# A minibinder against a KfrA DNA-binding protein

The starting design is a 63-residue helical minibinder that lays its second and third helices against a mostly helical face of its target, a KfrA N-terminal DNA-binding domain-containing protein from Burkholderiaceae.

Starting design: SEEAERAARKVARALRKRLAELVADPGGDPEEAKRIRVTLLLIDMAFDWDDAIKELYKRYPNQ

Target: MSAANTDTLARMRSALDQHTGGSLPAAELVKSWREAASALTLPPVFGQAMEELLRRLEMSAVFAQDSCSFSSTAVTDQLKRWLDKAATV

The two are predicted to dock like this:
């Protein structure tokens, strides 16, 4: 794994932790991840999977009145797993 | 749940079979193959599996 990926992934993980801790809104998390991902060197399927997860997160944030919050928590768990898997390649 | 995981395994098996057919066929749709690879990775993330990442890494470490 390149050293450039390591720093970028660490930044993305920090943003995710801030979001799950309540200090970073979903829109800012999505923006931060999209910007950071352009610096990553990963197989293309990673970027495509990330974008799908981010779209799901954006939709749940827009319709936050829906108390199906399990979908938002499930998405952030999957983003964490995305980071874990990206760190291994 | 165990039922959801069992259903997901059946879906993943069918997707891997379809992917193999697309890759082997010179006329196979590359966009469908890409969508299947993305879907398999998303399933891995939903159930904390490593199947798609291990296959991707083994086959094409630079892709």
């Amino acid at each position: 794994m390149s050293a450039a990926n390591t720093d970028t992934l660490a930044r993305m993980r920090s943003a995710l932790d801030q979001h799950t801790g309540g200090s970073l809104p979903a829109a800012e998390l999505v923006k931060s991840w999209r910007e950071a991902a352009s610096a990553l060197t990963l197989p293309p399927v990673f970027g495509q999977a990330m974008e799908e997860l981010l779209r799901r997160l954006e939709m749940s944030a827009v319709f936050a009145q829906d108390s199906c919050s399990f979908s938002s928590t499930a998405v952030t768990d999957q983003l964490k797993r995305w980071l874990d898997k990206a760190a291994t390649v | 749940s165990e039922e959801a995981e069992r259903a997901a395994r059946k879906v993943a098996r069918a997707l891997r079979k379809r992917l193999a057919e697309l890759v082997a066929d010179p006329g196979g749709d590359p966009e469908e193959a890409k969508r299947i690879r993305v879907t398999l990775l998303l399933i891995d993330m939903a159930f904390d599996w490593d199947d798609a990442i291990k296959e991707l890494y083994k086959r094409y470490p630079n892709q």

On binder helix 2, V38, L41 and L42 cover the target stretch from V45 to L53, while binder M45 reaches target Q78, W82 and K85. On helix 3, binder D50 forms a salt bridge with target K85, and binder I53, L56 and Y57 meet a nonpolar patch around target F46.

All structures here are computed rather than measured, as is each verdict on whether binding rises, falls or holds. Each variant is made from and compared with the best design so far, called the parent.

## D48→W and Y57→L

What happens with tryptophan in the binder loop and leucine on helix 3? Predicted binding is far weaker. In the parent, D48 touches target R81 and Y57 touches target V89. The variant cannot be placed reliably, and neither change can be blamed alone.

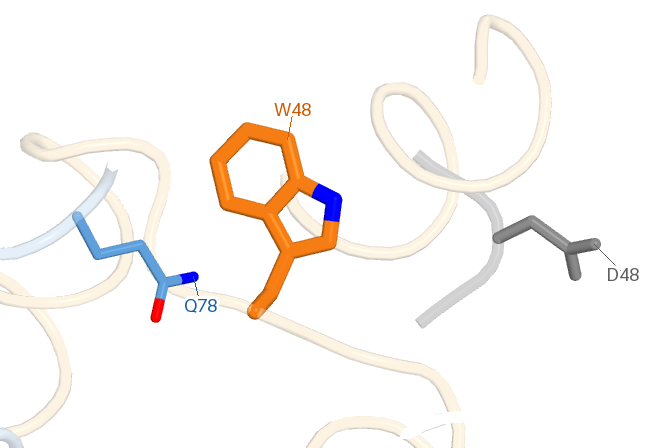
D48→W near target Q78, with the parent overlaid on the new pose; old side chains are gray, new ones orange and target residues blue. Here and below, any dashes link polar atoms that lie close in one sampled model; the description keeps to bonds found in a majority of the models.

## R16→K and W49→M

How does the binder fare with these two changes? It is predicted to bind far more strongly, and this variant becomes the parent. Binder position 16, on helix 1, has no lasting target contact either way. In the loop, M49 keeps the backbone hydrogen bond to target K85, which binder D44 now also touches. The slimmer methionine may help the loop settle, but its effect is not isolated.

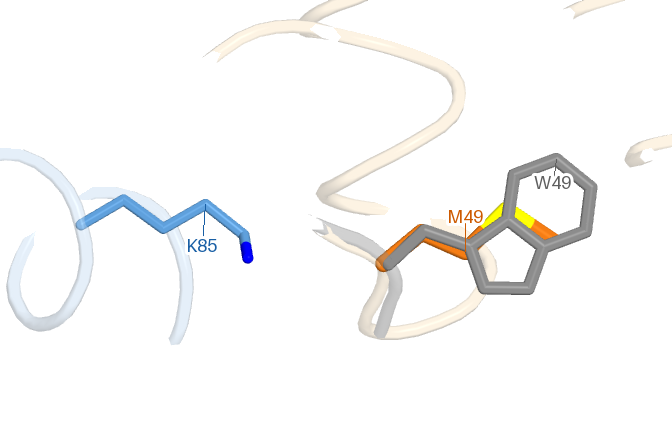
W49→M beside target K85.

## A46→M and L56→Y

What do larger side chains on helices 2 and 3 do? They greatly weaken predicted binding. Parent A46 makes a backbone hydrogen bond to target R81, and L56 rests on target P43. Crowding is possible, but the variant has no trustworthy pose to show it.

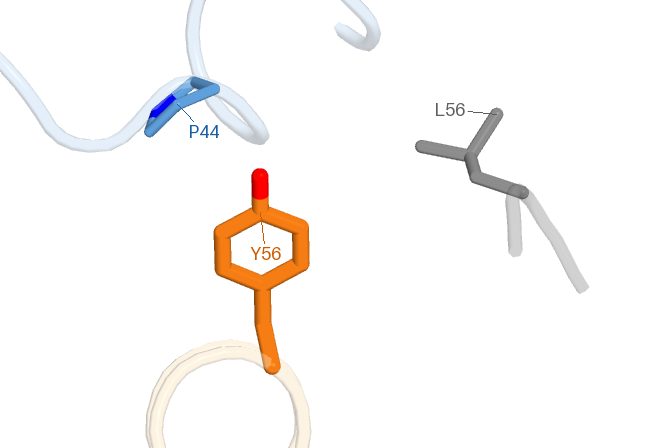
L56→Y near target P44, with the parent overlaid on the new pose.

## L42→I and A46→Q

How does this helix 2 pair compare? Predicted binding is much weaker. Binder I42 keeps target A49 and E52 but loses L53, while Q46 retains the backbone bond to target R81. Binder L56 also leaves target P43, so poorer nonpolar packing may contribute.

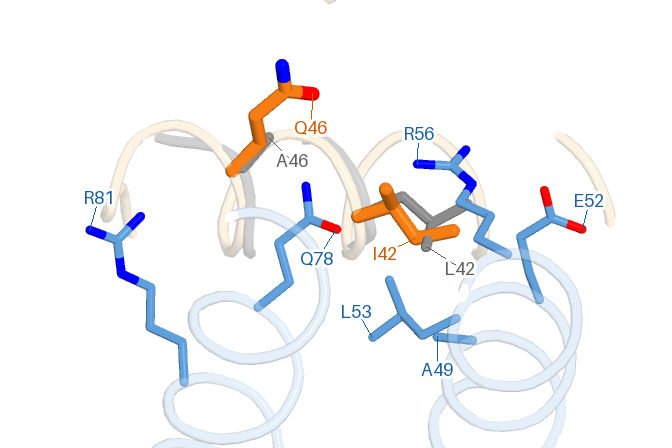
L42→I and A46→Q with target A49, E52, L53 and R81.

## L42→I and K58→E

What if L42→I comes with a charge reversal on helix 3? Again the prediction is far weaker binding. Parent L42 touches target A49, E52 and L53, whereas binder K58 has no steady partner. With the variant's placement uncertain, the contacts offer no explanation.

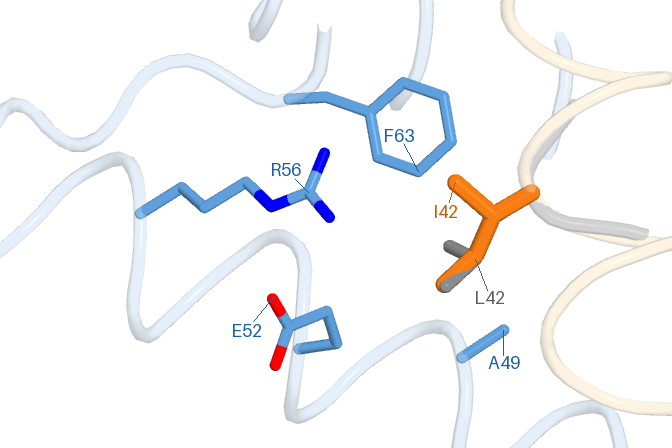
L42→I near target A49, E52 and R56, with the parent overlaid on the new pose.

## D44→Y

What follows when tyrosine replaces an aspartate on helix 2? Predicted binding becomes far stronger, and the change is carried forward. D44 touches target K85, yet Y44 has no steady target contact. Elsewhere, binder D48 gains a salt bridge to target R81, and binder Y57 and V38 reach target P43 and E52, respectively. Binder V38, L42 and M45 lose target V45, E52 and Q78, respectively. The benefit seems indirect, perhaps a reseating of the binder.

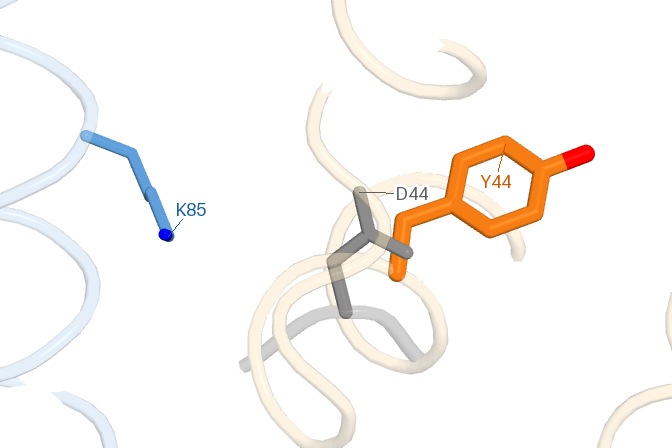
D44→Y beside target K85.

## Y57→V

What does valine do in place of this helix 3 ring? Predicted binding stays about the same, and the parent stands. Y57 covers target P43, F46 and V89, while valine reaches only P43. A smaller nonpolar contact apparently suffices.

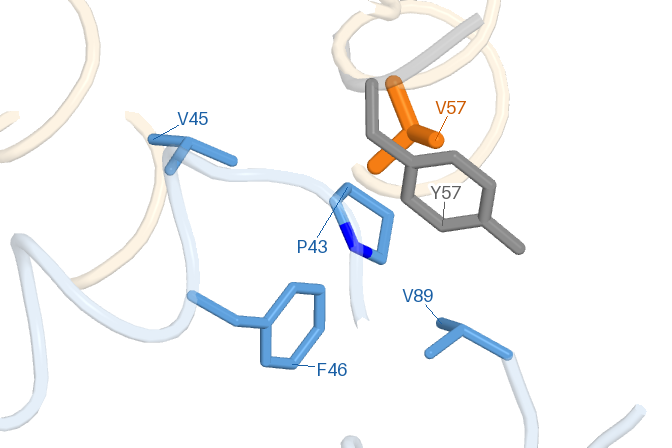
Y57→V with target P43, F46 and V89.

## D48→E

Does a longer acid in the loop matter? Predicted binding is essentially unchanged, so D48 stays. Both acids form salt bridges with target R81 and K85, whose long, flexible side chains can probably accommodate either length.

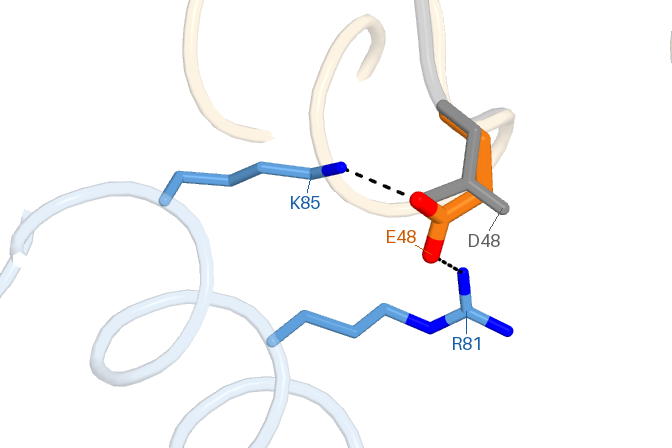
D48→E with target R81 and K85.

## F47→N and D50→R

What comes of changing both sides of the loop? The variant has weaker predicted binding. Binder position 47 only grazes target R81 either way, but R50 loses the salt bridge to target K85. The binder also loses M45's contact with target K85 and D48's bridge to target R81. Placing a positive charge near these basic residues is a plausible cause, though F47→N may contribute.

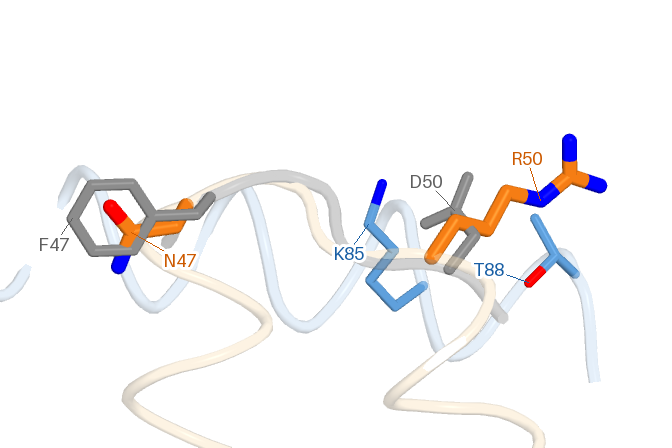
D50→R and F47→N with target K85 and T88.

## A46→Q

How does this glutamate fare alone? Predicted binding holds level, and the parent is kept. The hydrogen bond to target R81 uses the binder's backbone, which probably explains why it survives the swap. Binder M45 gains a contact with target F46, without evident benefit.

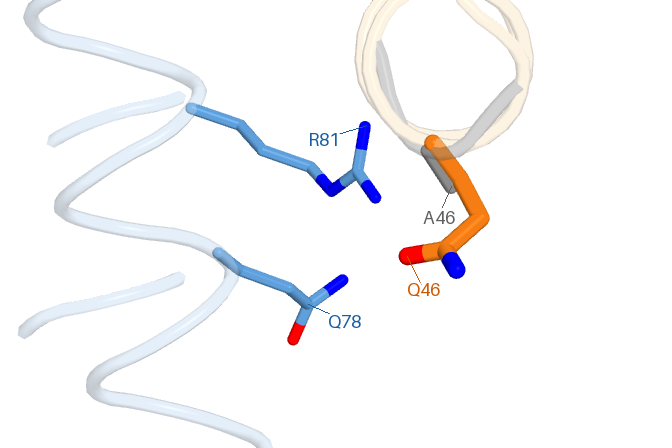
A46→Q with target Q78 and R81.

## D48→W and I53→A

What if the loop gains a ring while helix 3 loses bulk? Binding is predicted to be weaker. Binder W48 lies against target R81 but cannot form the aspartate's salt bridges. Parent I53 contacts target F46 and K85, whereas alanine only brushes K85. Binder V38 also loses target E52. Lost charge pairing and lost packing could both matter.

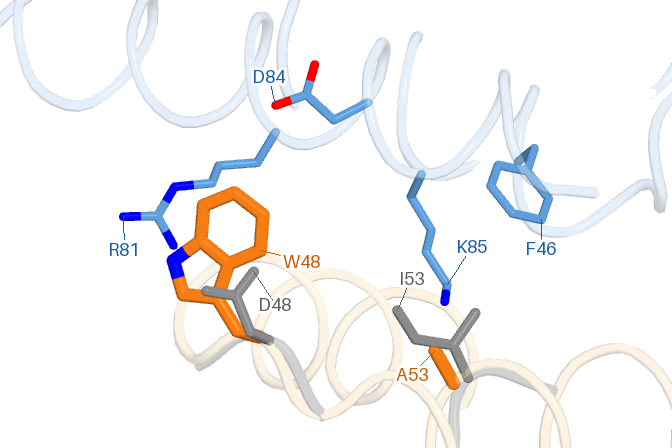
D48→W and I53→A with target F46, R81 and K85.

## L42→I

What does this isoleucine do by itself? It leaves predicted binding much as it is and is not adopted. Binder I42 keeps leucine's contact with target L53 and adds E52. The earlier losses may therefore reflect the accompanying changes or the different parent.

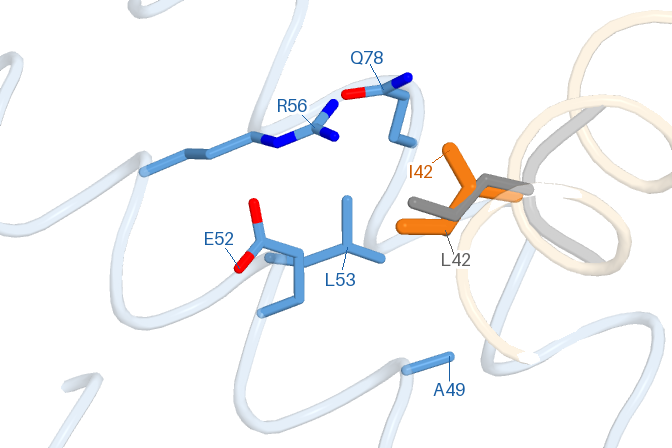
L42→I with target A49, E52 and L53.

## L41→M

How does methionine compare at this helix 2 position? Predicted binding is similar, so L41 remains. Both side chains sit on target V45, F46 and A49, suggesting that either suits this nonpolar patch. Binder L42 gains a backbone hydrogen bond to target Q78, while V38 loses target A49 and M45 loses target K85.

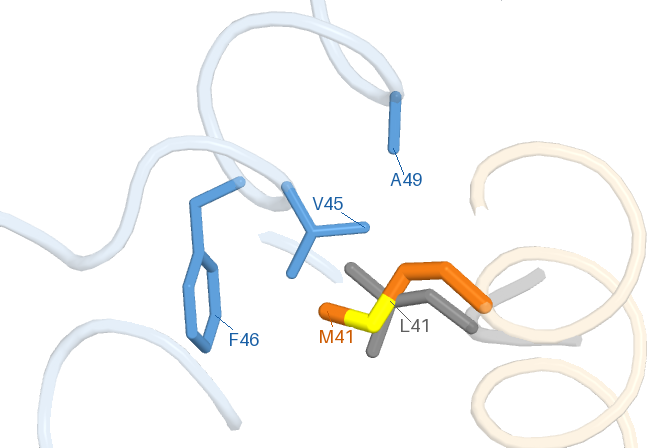
L41→M with target V45, F46 and A49.

## L41→S and N62→F

What about serine there, with phenylalanine in the binder's tail? Predicted binding weakens sharply, and no dependable pose emerges. Small, polar serine is probably a poor cover for target V45, F46 and A49. Parent N62 hardly meets target P44, but its replacement cannot be ruled out as a cause.

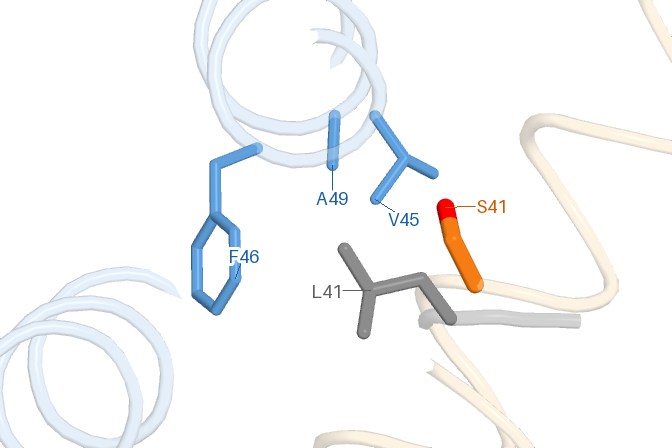
L41→S with target V45, F46 and A49.

## Y57→G

What happens with no side chain at binder position 57? The result is far weaker predicted binding. Glycine loses target F46 and V89 and only skims P43. Since valine is tolerated, the position seems to need some nonpolar bulk, and glycine may also loosen helix 3.

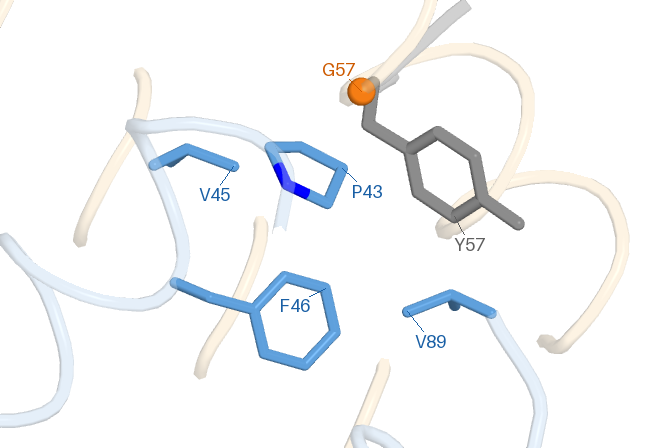
Y57→G with target P43, F46 and V89.

## A14→E and Y57→K

How do new charges on helices 1 and 3 play out? Predicted binding is much weaker, with no reliable placement. Parent A14 has no regular target contact, while Y57 lies on target P43, F46 and V89. Lysine's charge may suit that patch poorly, though the two effects are not separated.

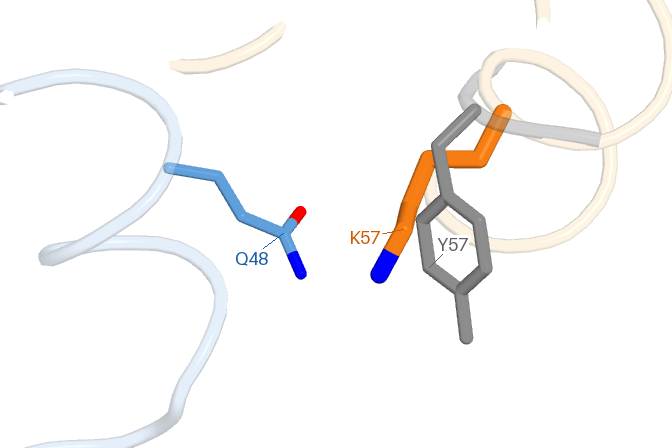
Y57→K near target Q48, with the parent overlaid on the new pose.

## Q63→E

Does an acid at the binder's last position make a difference? Predicted binding hardly moves, and the parent stays. Q63 brushes target P44, V45 and Q48, while E63 makes a backbone hydrogen bond to target Q48. A bond at a presumably mobile chain end may be worth little.

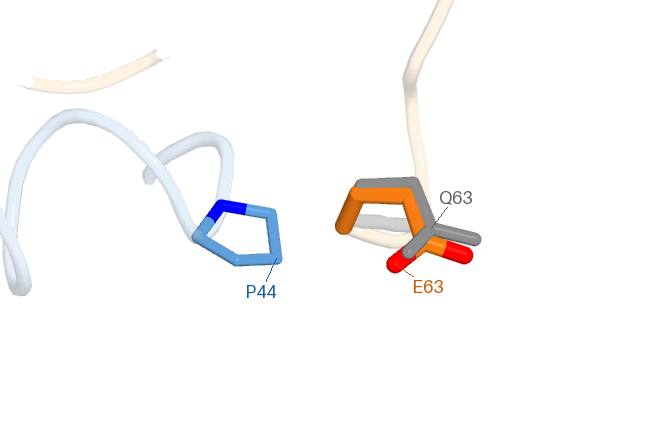
Q63→E near target P44.

## L42→A and M45→V

What does shortening two helix 2 side chains do? It makes predicted binding far weaker. Parent L42 meets target L53, and M45 lies against target R81, W82 and K85, with a backbone bond to R81. The shorter pair may fail to fill this space, but the variant's pose is too uncertain to tell.

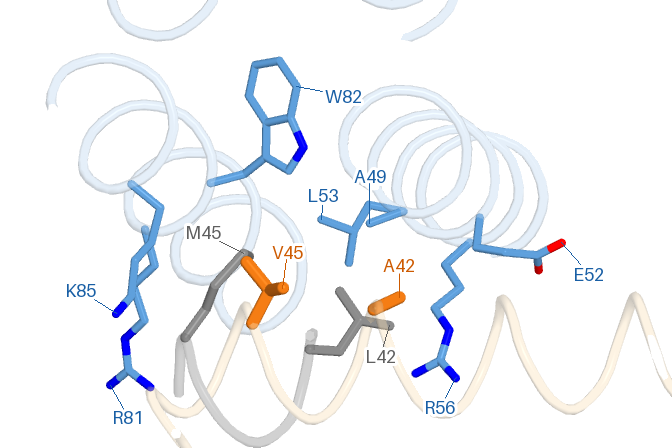
M45→V and L42→A with target L53, R81, W82 and K85.

## What this target wants from a binder

The best design carries R16→K, W49→M and D44→Y. Its interface is confidently modelled, and its predicted binding is far stronger than the starting design's.

Final design: SEEAERAARKVARALKKRLAELVADPGGDPEEAKRIRVTLLLIYMAFDMDDAIKELYKRYPNQ

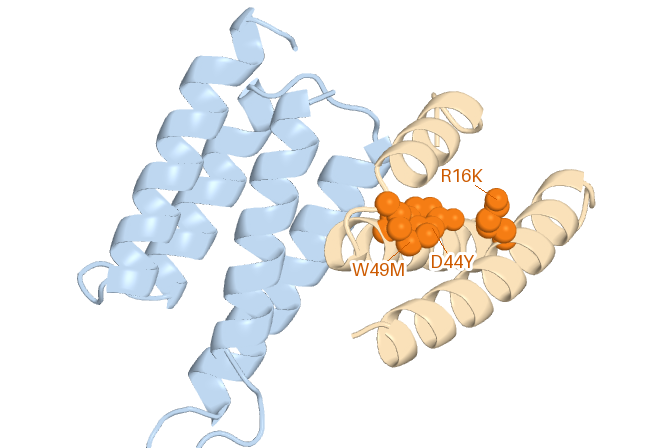
The final complex, with the target pale blue, the binder pale orange and the changed side chains as orange spheres.

The predictions favor a nonpolar face on binder helix 2: V38 against target Q48, A49 and E52; leucine or methionine at 41 over target V45, F46 and A49; leucine or isoleucine at 42 on target L53; and M45 against target W82. On helix 3, they favor I53 on target F46 and tyrosine or valine at 57 on target P43.

Beside this packing, they favor acids facing target R81 and K85, with aspartate or glutamate at binder position 48 and aspartate at 50. Binder positions 45 and 46 add backbone hydrogen bonds to target R81. Binder Y44 and the K16 and M49 pair are also favored, although none makes a steady target contact in the final model.

The clearest thing to avoid is glycine at binder position 57. Paired changes also argue, less directly, against removing the acids, shrinking the nonpolar side chains at 41, 42, 45 and 53, or enlarging 46 and 56 together.